The target is an NTF2 fold immunity protein from Pseudomonas, or possibly one domain of it. Its binding site is a patch of helices and neighbouring loops, and the binder is a nanobody.

Target sequence: MKTETSKQVLIDFLTRMHHWEDAFYHKQEELDENGEDDSETVKEYKKQLEAIFEEFTINDSKNSERIIDMGCTFPTTYNPNDKIIPVEINDNEAVYLVEQSTGFKSTFRFTLTKSKETWFILKKERLTHNTTWARSTI

Starting nanobody: EVQLVESGGGLVQPGGSLRLSCTASGMIFEILMMGWYRQAPGNQRELAATIYGSGRTEYADSVKGRFTISRDKNTVYLQMNSLKPEDTAVYYCHLFVYLEETVAQDYWGQGTQVTVSS

This is the structural model for those sequences.
């Protein structure tokens, strides 16, 4: 298996989440327009989101909040078109800034950690108006 | 311009195997996803299998254990084993790439028919 980089893992996560967010948002919009119940769609998309989080994030109750509150916006929160700026990259930890190109245009800080030769997202933070970092739901 | 050349597909009996390939050409800065979506008659197009820029893969639950995706540079292969009638569909090569640093775009092949029938 080819050795992955922390940047490739972050981009994969952003890409997979972008497509998930876009699909879920538009499917719910379609159901609303047709006056249809969304309960089966929510169940299916929750299962998909759980799989993404299991693959890409450290198993921590702090990282599971998005699975409980599955809200999506348009534009999506994550977009591979967002600017990715490396802050610090070590053998076992990597920190990147992600600057949203659309929407609220927030700046996120992702911390990734390496476990058994596989990179995972440890946490996500958002730059506040006071120029401090606050925990952000992944 | 980015172009996709698809090959493979055809008619096989249940339990048979097929191998699809797709080659991307053109000005590509970086490949983010490369794989296949499929569309059966009367259904929406759905992901079958894809490989991401990191080498990580994703498969639809219905094909796990039977399909294997692999990539060699700008060519992606889908080995489809133990084929079932439910796998009958048009398989579209899908490419998601950066054309430049912050410009990502989808490209779709013309589609390849796969028919599993006795």

All structures and binding outcomes here are computer predictions, not measurements. Residues are numbered sequentially along each chain, not by an antibody scheme. Each round makes swaps in the current lead, the best nanobody so far.

Is p.Gly53Arg likely to be harmful to binding?

Yes, it is predicted to be very harmful. The backbone of Gly53, in CDR2, hydrogen-bonds to target Asp12, whereas the arginine variant cannot be placed reliably on the target. Such a close approach may leave no room for a long side chain. The starting design remains the lead.

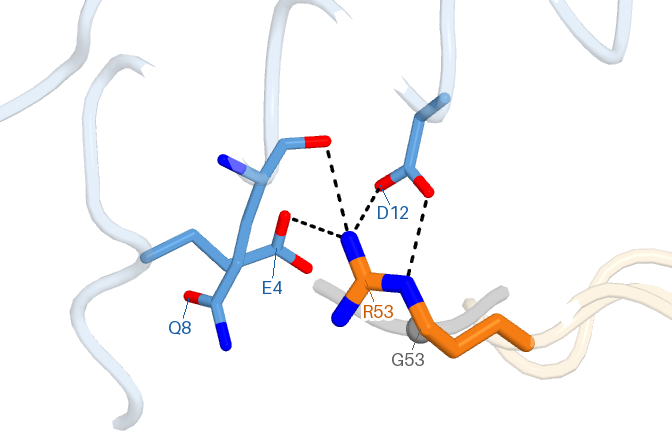
The p.Gly53Arg swap beside target Glu4, Gln8 and Asp12, with the old residue gray, the new one orange and the target's residues blue. Dashes in these pictures mark polar contacts in a single prediction; the text follows the consensus of the predictions, so the two can differ.

What happens to binding if we go with p.Glu30Asp/p.Phe96Ile?

Predicted binding gets much weaker, and both swaps are dropped. Glu30 in CDR1 has no stable partner, but Phe96 in CDR3 rests against target Thr15, His19 and Pro80. The variant has no convincing binding mode. Losing the ring is a plausible cause, though the two swaps are not separated.

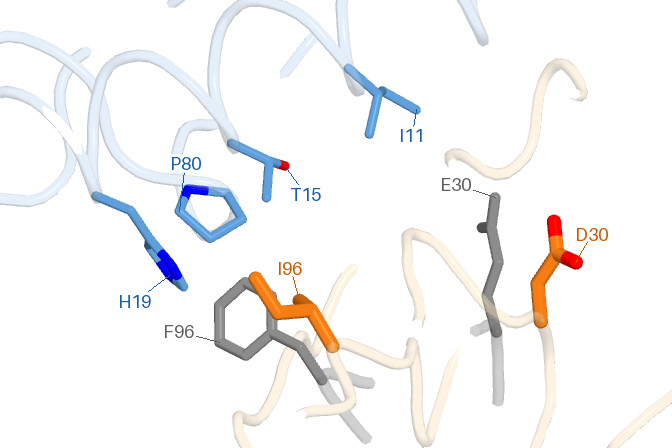
The p.Glu30Asp/p.Phe96Ile swaps with target Ile11, Thr15, His19 and Pro80.

Does p.Tyr52Phe/p.Gln105Glu give the target a stronger partner than the current lead?

Yes, a stronger predicted partner, and both swaps carry forward. Phe52 in CDR2 lies against target Asp12 and Arg16, as tyrosine does, while position 105 in CDR3 makes no lasting contact in either form.

Elsewhere, binder Asp106 gains a hydrogen bond to target His19, and binder Gln44 meets target Lys27. Binder Leu32 and Ser54 lose their packing with target Pro80 and Gln8, respectively, and binder Asp61 loses its salt bridge to target Lys47. These mixed changes do not clearly explain the gain, and neither swap can claim it alone.

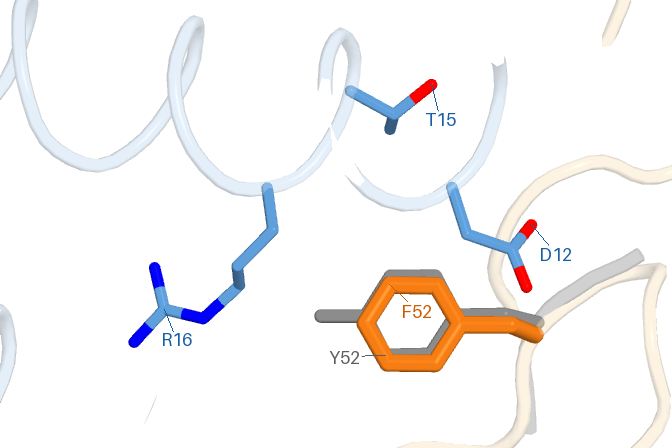
The p.Tyr52Phe swap with target Asp12, Thr15 and Arg16.

If the current lead acquires p.Arg56Tyr, which direction does binding move?

Sharply upward, by prediction, making this the new lead. Arg56 in CDR2 forms salt bridges with target Glu4 and Glu55, touches target Val9 and Phe56, and hydrogen-bonds to the target backbone at Glu55 and Trp119. Tyr56 trades all this for packing against target Arg16, and the nanobody shifts.

Binder Glu30 now hydrogen-bonds to target Gln8, binder Leu32 regains target Pro80, and binder Phe52 moves from target Asp12 to Thr15. Binder Ser54 loses a hydrogen bond to target Asp12, and binder Gln44 leaves target Lys27. Aromatic rings sit well against arginine, which may favor a better overall fit despite the lost salt bridges.

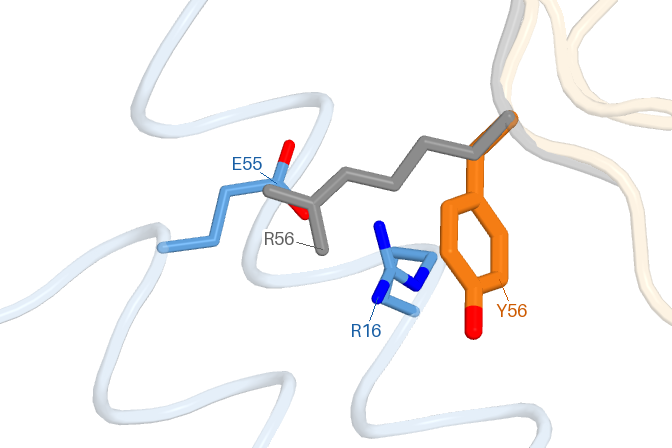
The p.Arg56Tyr swap with target Arg16 and Glu55, the old binder overlaid on the new pose.

Up, down, or flat: binding after p.Thr102Leu?

About flat in the prediction, so the lead stays. Thr102 in CDR3 only grazes the target stretch from Pro80 to Ile84. Leucine reaches target Ile84, but this hydrophobic contact brings no evident benefit.

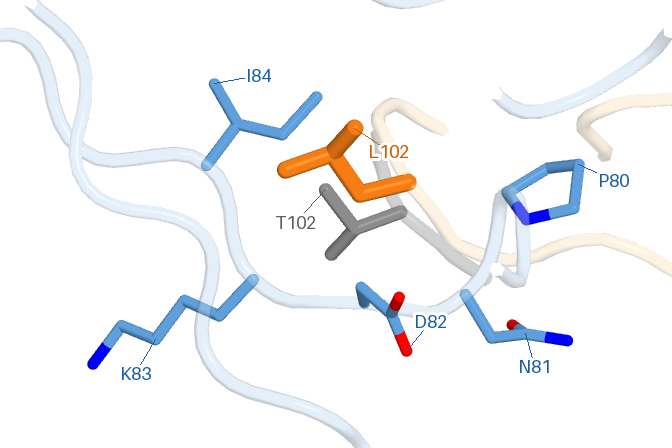
The p.Thr102Leu swap with target Pro80 through Ile84.

Is p.Ser54Lys/p.Phe96Ile likely to harm binding?

Yes, the predicted harm is severe, and the pair is discarded. Ser54 in CDR2 brushes target Glu4 and Asp12, while binder Phe96 now sits against target His18 and Pro80. Lysine might seem suited to those acidic neighbours, yet no dependable complex emerges. The recurrence of Ile96 casts suspicion on it without clearing Lys54.

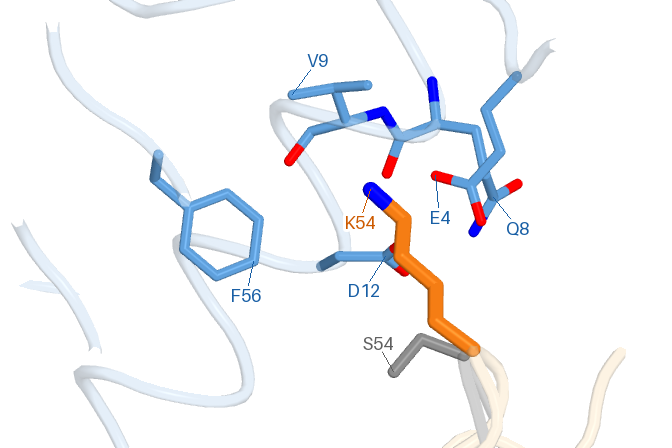
The p.Ser54Lys swap, overlaid on the earlier pose, with target Glu4, Gln8, Val9, Asp12 and Phe56.

What happens to binding with p.Tyr98His?

Modelled binding gets far weaker, so tyrosine stays. Tyr98 in CDR3 presses against target Ile11 and Pro80 and hydrogen-bonds to that proline's backbone. Histidine keeps the bond but loses the packing, suggesting that a smaller, more polar ring covers this hydrophobic patch poorly. CDR2 gains contacts with target Glu4 and Asp12, while binder Glu30, Leu32 and Phe52 let go of target Gln8, Pro80 and His19, respectively.

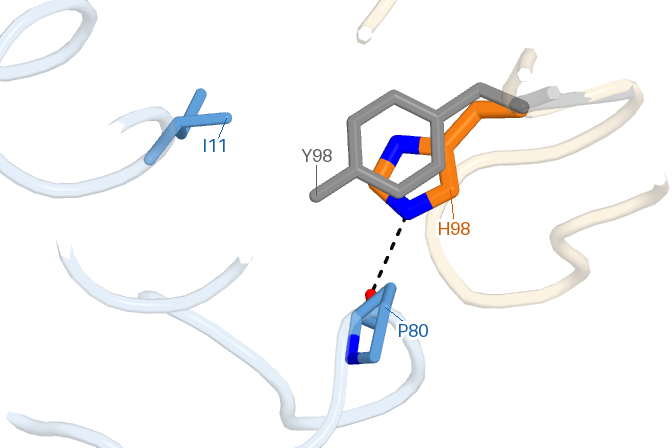
The p.Tyr98His swap with target Ile11 and Pro80.

Could p.Phe52Tyr/p.Glu58Asp give the target a stronger partner than the current lead?

No, a far weaker one is predicted, and neither swap is kept. In CDR2, Phe52 nestles against target Thr15, Arg16 and His19, and Glu58 hydrogen-bonds to that same histidine. The variant finds no trustworthy placement. The added hydroxyl may fit poorly, or the shorter aspartate may fall short of its partner; this round cannot tell which.

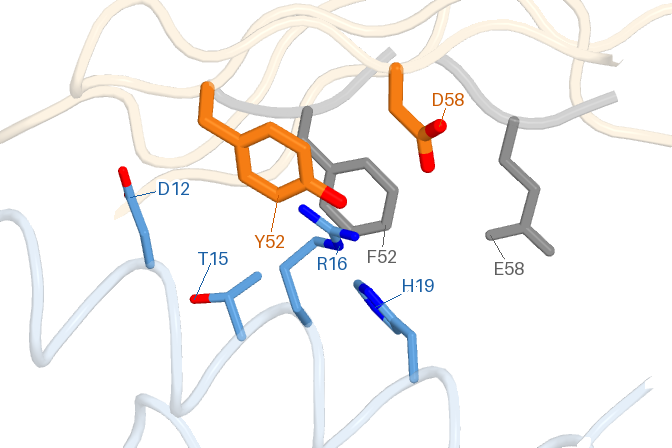
The p.Phe52Tyr/p.Glu58Asp swaps with target Asp12, Thr15, Arg16 and His19.

Suppose the current lead acquires p.Tyr98Gln: which way does binding move?

Steeply downward, the model predicts, so the lead is unchanged. Glutamine merely skims target Pro80 and Asn81, losing both the packing and the hydrogen bond of tyrosine. The nanobody shifts, and its Tyr56 leaves target Arg16 for Glu55. A flexible amide apparently cannot anchor CDR3 as the ring does.

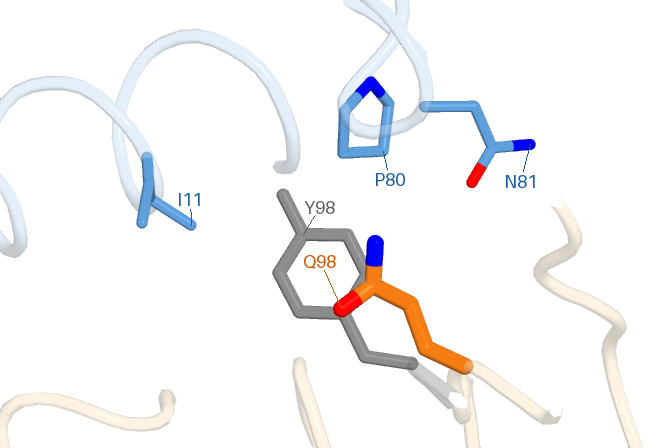
The p.Tyr98Gln swap with target Ile11, Pro80 and Asn81.

Up, down, or flat: binding after p.Met33Ile?

Down, by a large predicted margin, so methionine stays. At this CDR1 position both side chains touch target Thr15 and His19, so the contacts do not explain the loss. Perhaps flexible, unbranched methionine fits the surface more closely.

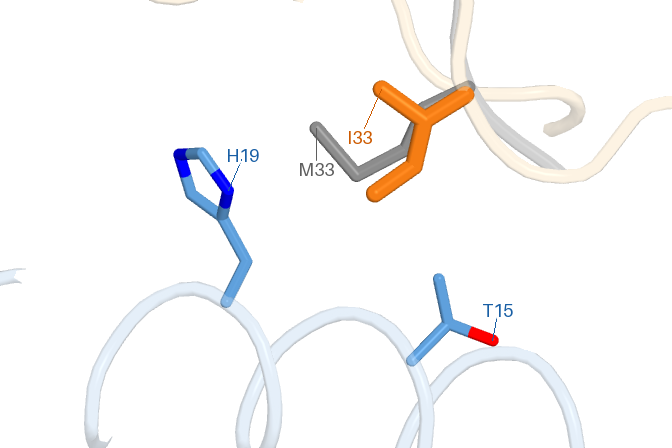
The p.Met33Ile swap with target Thr15 and His19.

Is p.Phe96Gly likely to be harmful to binding?

Yes, a large loss is predicted, and the swap is rejected. Glycine removes the ring that meets target His18 and Pro80, and the nanobody no longer docks convincingly. Here position 96 changes alone, which supports a role for its packing, although extra backbone flexibility could also contribute.

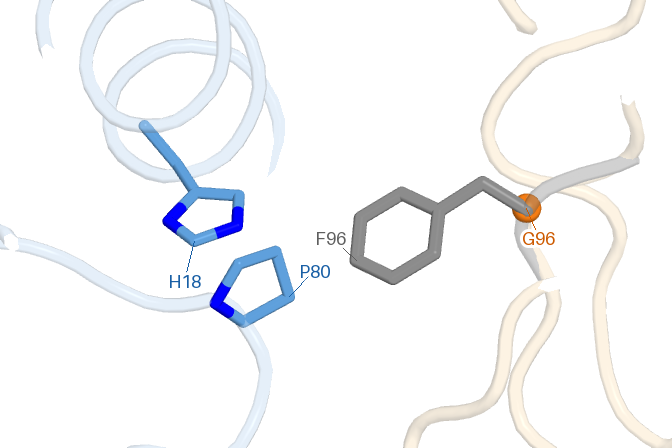
The p.Phe96Gly swap, overlaid on the earlier pose, with target His18 and Pro80.

What happens to binding if we choose p.Tyr56Phe?

Nothing much: predicted binding is roughly unchanged, and the lead keeps Tyr56. Phenylalanine also leans on target Arg16, and binder Gln44 picks up a contact with target Glu30. The ring seems to be what matters at this position, with the hydroxyl dispensable.

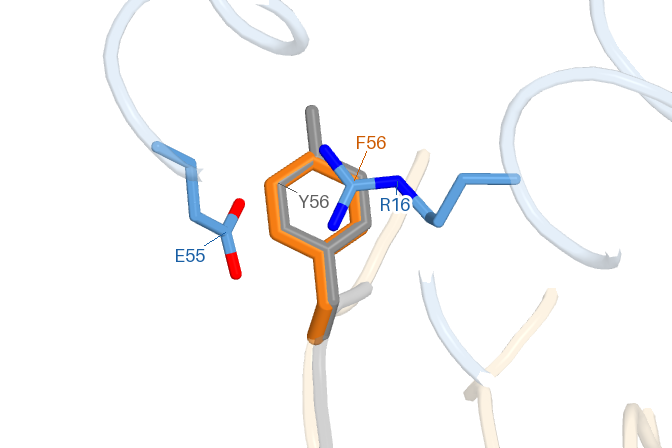
The p.Tyr56Phe swap with target Arg16 and Glu55.

Does p.Phe52Trp/p.Phe96Leu offer the target a stronger partner than the current lead?

No, the computed partner is much weaker and is set aside. In the lead, Phe52 covers target Thr15, Arg16 and His19, and Phe96 covers target His18 and Pro80. The variant's position is too uncertain to assign contacts. Tryptophan may be too bulky, leucine may lack the necessary flat surface, or both.

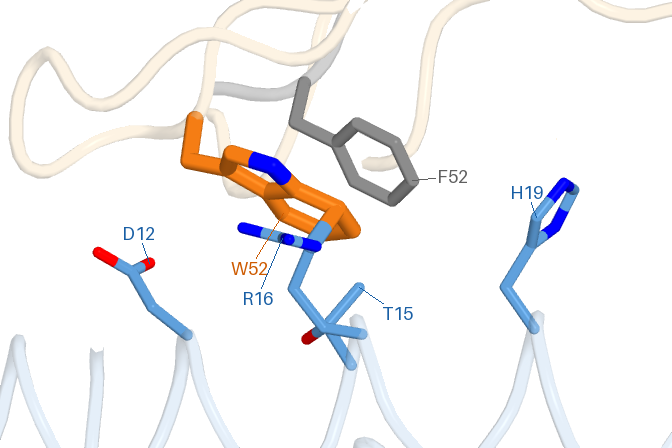
The p.Phe52Trp swap with target Asp12, Thr15, Arg16 and His19.

If the current lead takes on p.Ser54His, where does binding go?

Probably nowhere: the prediction is about level, and Ser54 stays. Where serine hardly reaches target Glu4 and Asp12, histidine fits against target Asp12, Arg16 and Phe56 and hydrogen-bonds to that arginine. The cost of stripping water from these polar groups may cancel the added contacts.

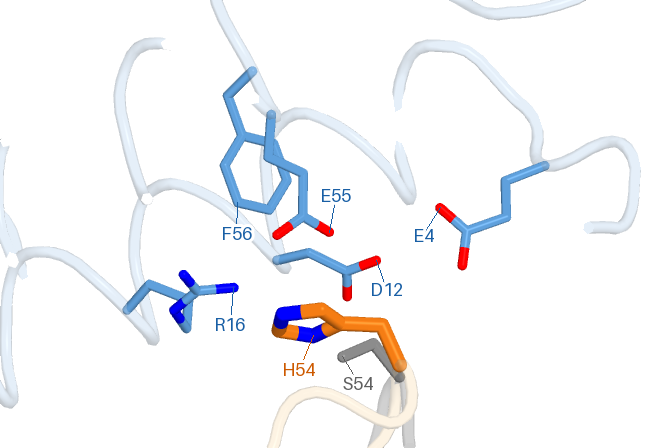
The p.Ser54His swap with target Glu4, Asp12, Arg16, Glu55 and Phe56.

Up, down, or flat: binding after p.Tyr98Phe?

Far down, as modelled, so Tyr98 is retained. Phenylalanine still touches target Pro80 but loses the hydrogen bond to its backbone and the packing with target Ile11. Together with the histidine and glutamine rounds, this suggests that the site needs both tyrosine's ring and its hydroxyl.

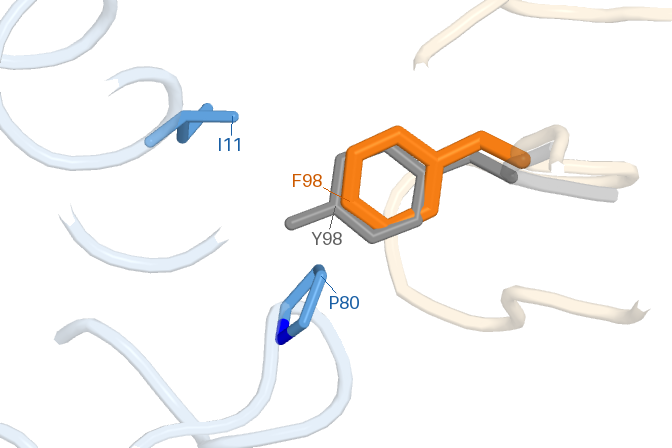
The p.Tyr98Phe swap with target Ile11 and Pro80.

Is p.Thr102Gly likely to harm binding?

No, it is predicted to help, and it joins the lead. Threonine's faint contact with target Pro80 through Ile84 narrows to Pro80 and Asn81 with glycine. No new contact explains the gain. Glycine may let CDR3 bend in a way that threonine and leucine resist.

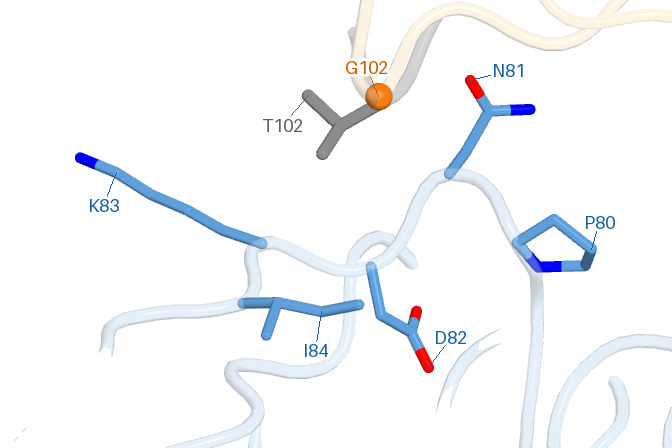
The p.Thr102Gly swap with target Pro80 through Ile84.

The best design overall carries p.Tyr52Phe/p.Arg56Tyr/p.Thr102Gly/p.Gln105Glu. Its predicted binding is far better than that of the starting nanobody, and its interface is modelled with confidence.

Final nanobody: EVQLVESGGGLVQPGGSLRLSCTASGMIFEILMMGWYRQAPGNQRELAATIFGSGYTEYADSVKGRFTISRDKNTVYLQMNSLKPEDTAVYYCHLFVYLEEGVAEDYWGQGTQVTVSS

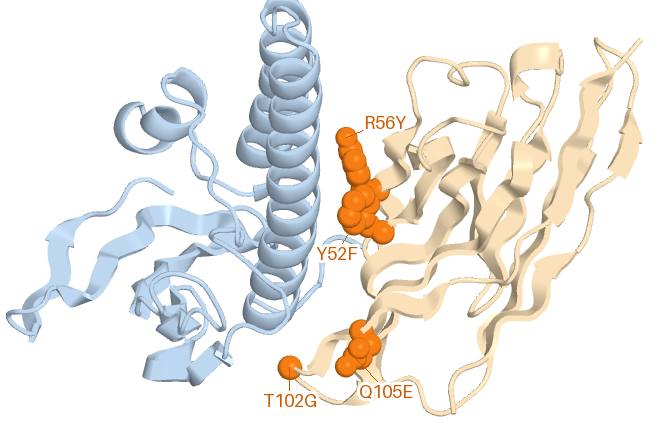
The whole final complex, with the target pale blue, the binder pale orange and the side chains that differ from the start as orange spheres.

The predictions favor a binder that meets this target with well-fitted aromatic and hydrophobic side chains. In CDR3, that means Tyr98 against target Ile11 and Pro80, bonded to the proline's backbone, and Phe96 against target Thr15, His18 and Pro80. In CDR1, it means Met33 on target Thr15 and His19. In CDR2, it means tyrosine or phenylalanine at 56 against target Arg16, alongside Phe52 on target Thr15, Arg16 and His19, though position 52 is never tested alone. Glycine is the preferred residue among those tried at binder position 102.

Polar contacts surround this core: binder Glu30, Glu58 and the Ala104 backbone hydrogen-bond to target Gln8, His19 and Asn81, respectively, and binder Glu101 forms a salt bridge with target Lys7. Binder Glu30 and Asp61 also lie near the like charges of target Asp12 and Glu44, at an unknown cost.

On the binder, the predictions argue against arginine at 53 or 56, isoleucine at 33, removing the ring at 96 and replacing Tyr98. Extra contacts alone, as with His54 or Leu102, bring no predicted gain.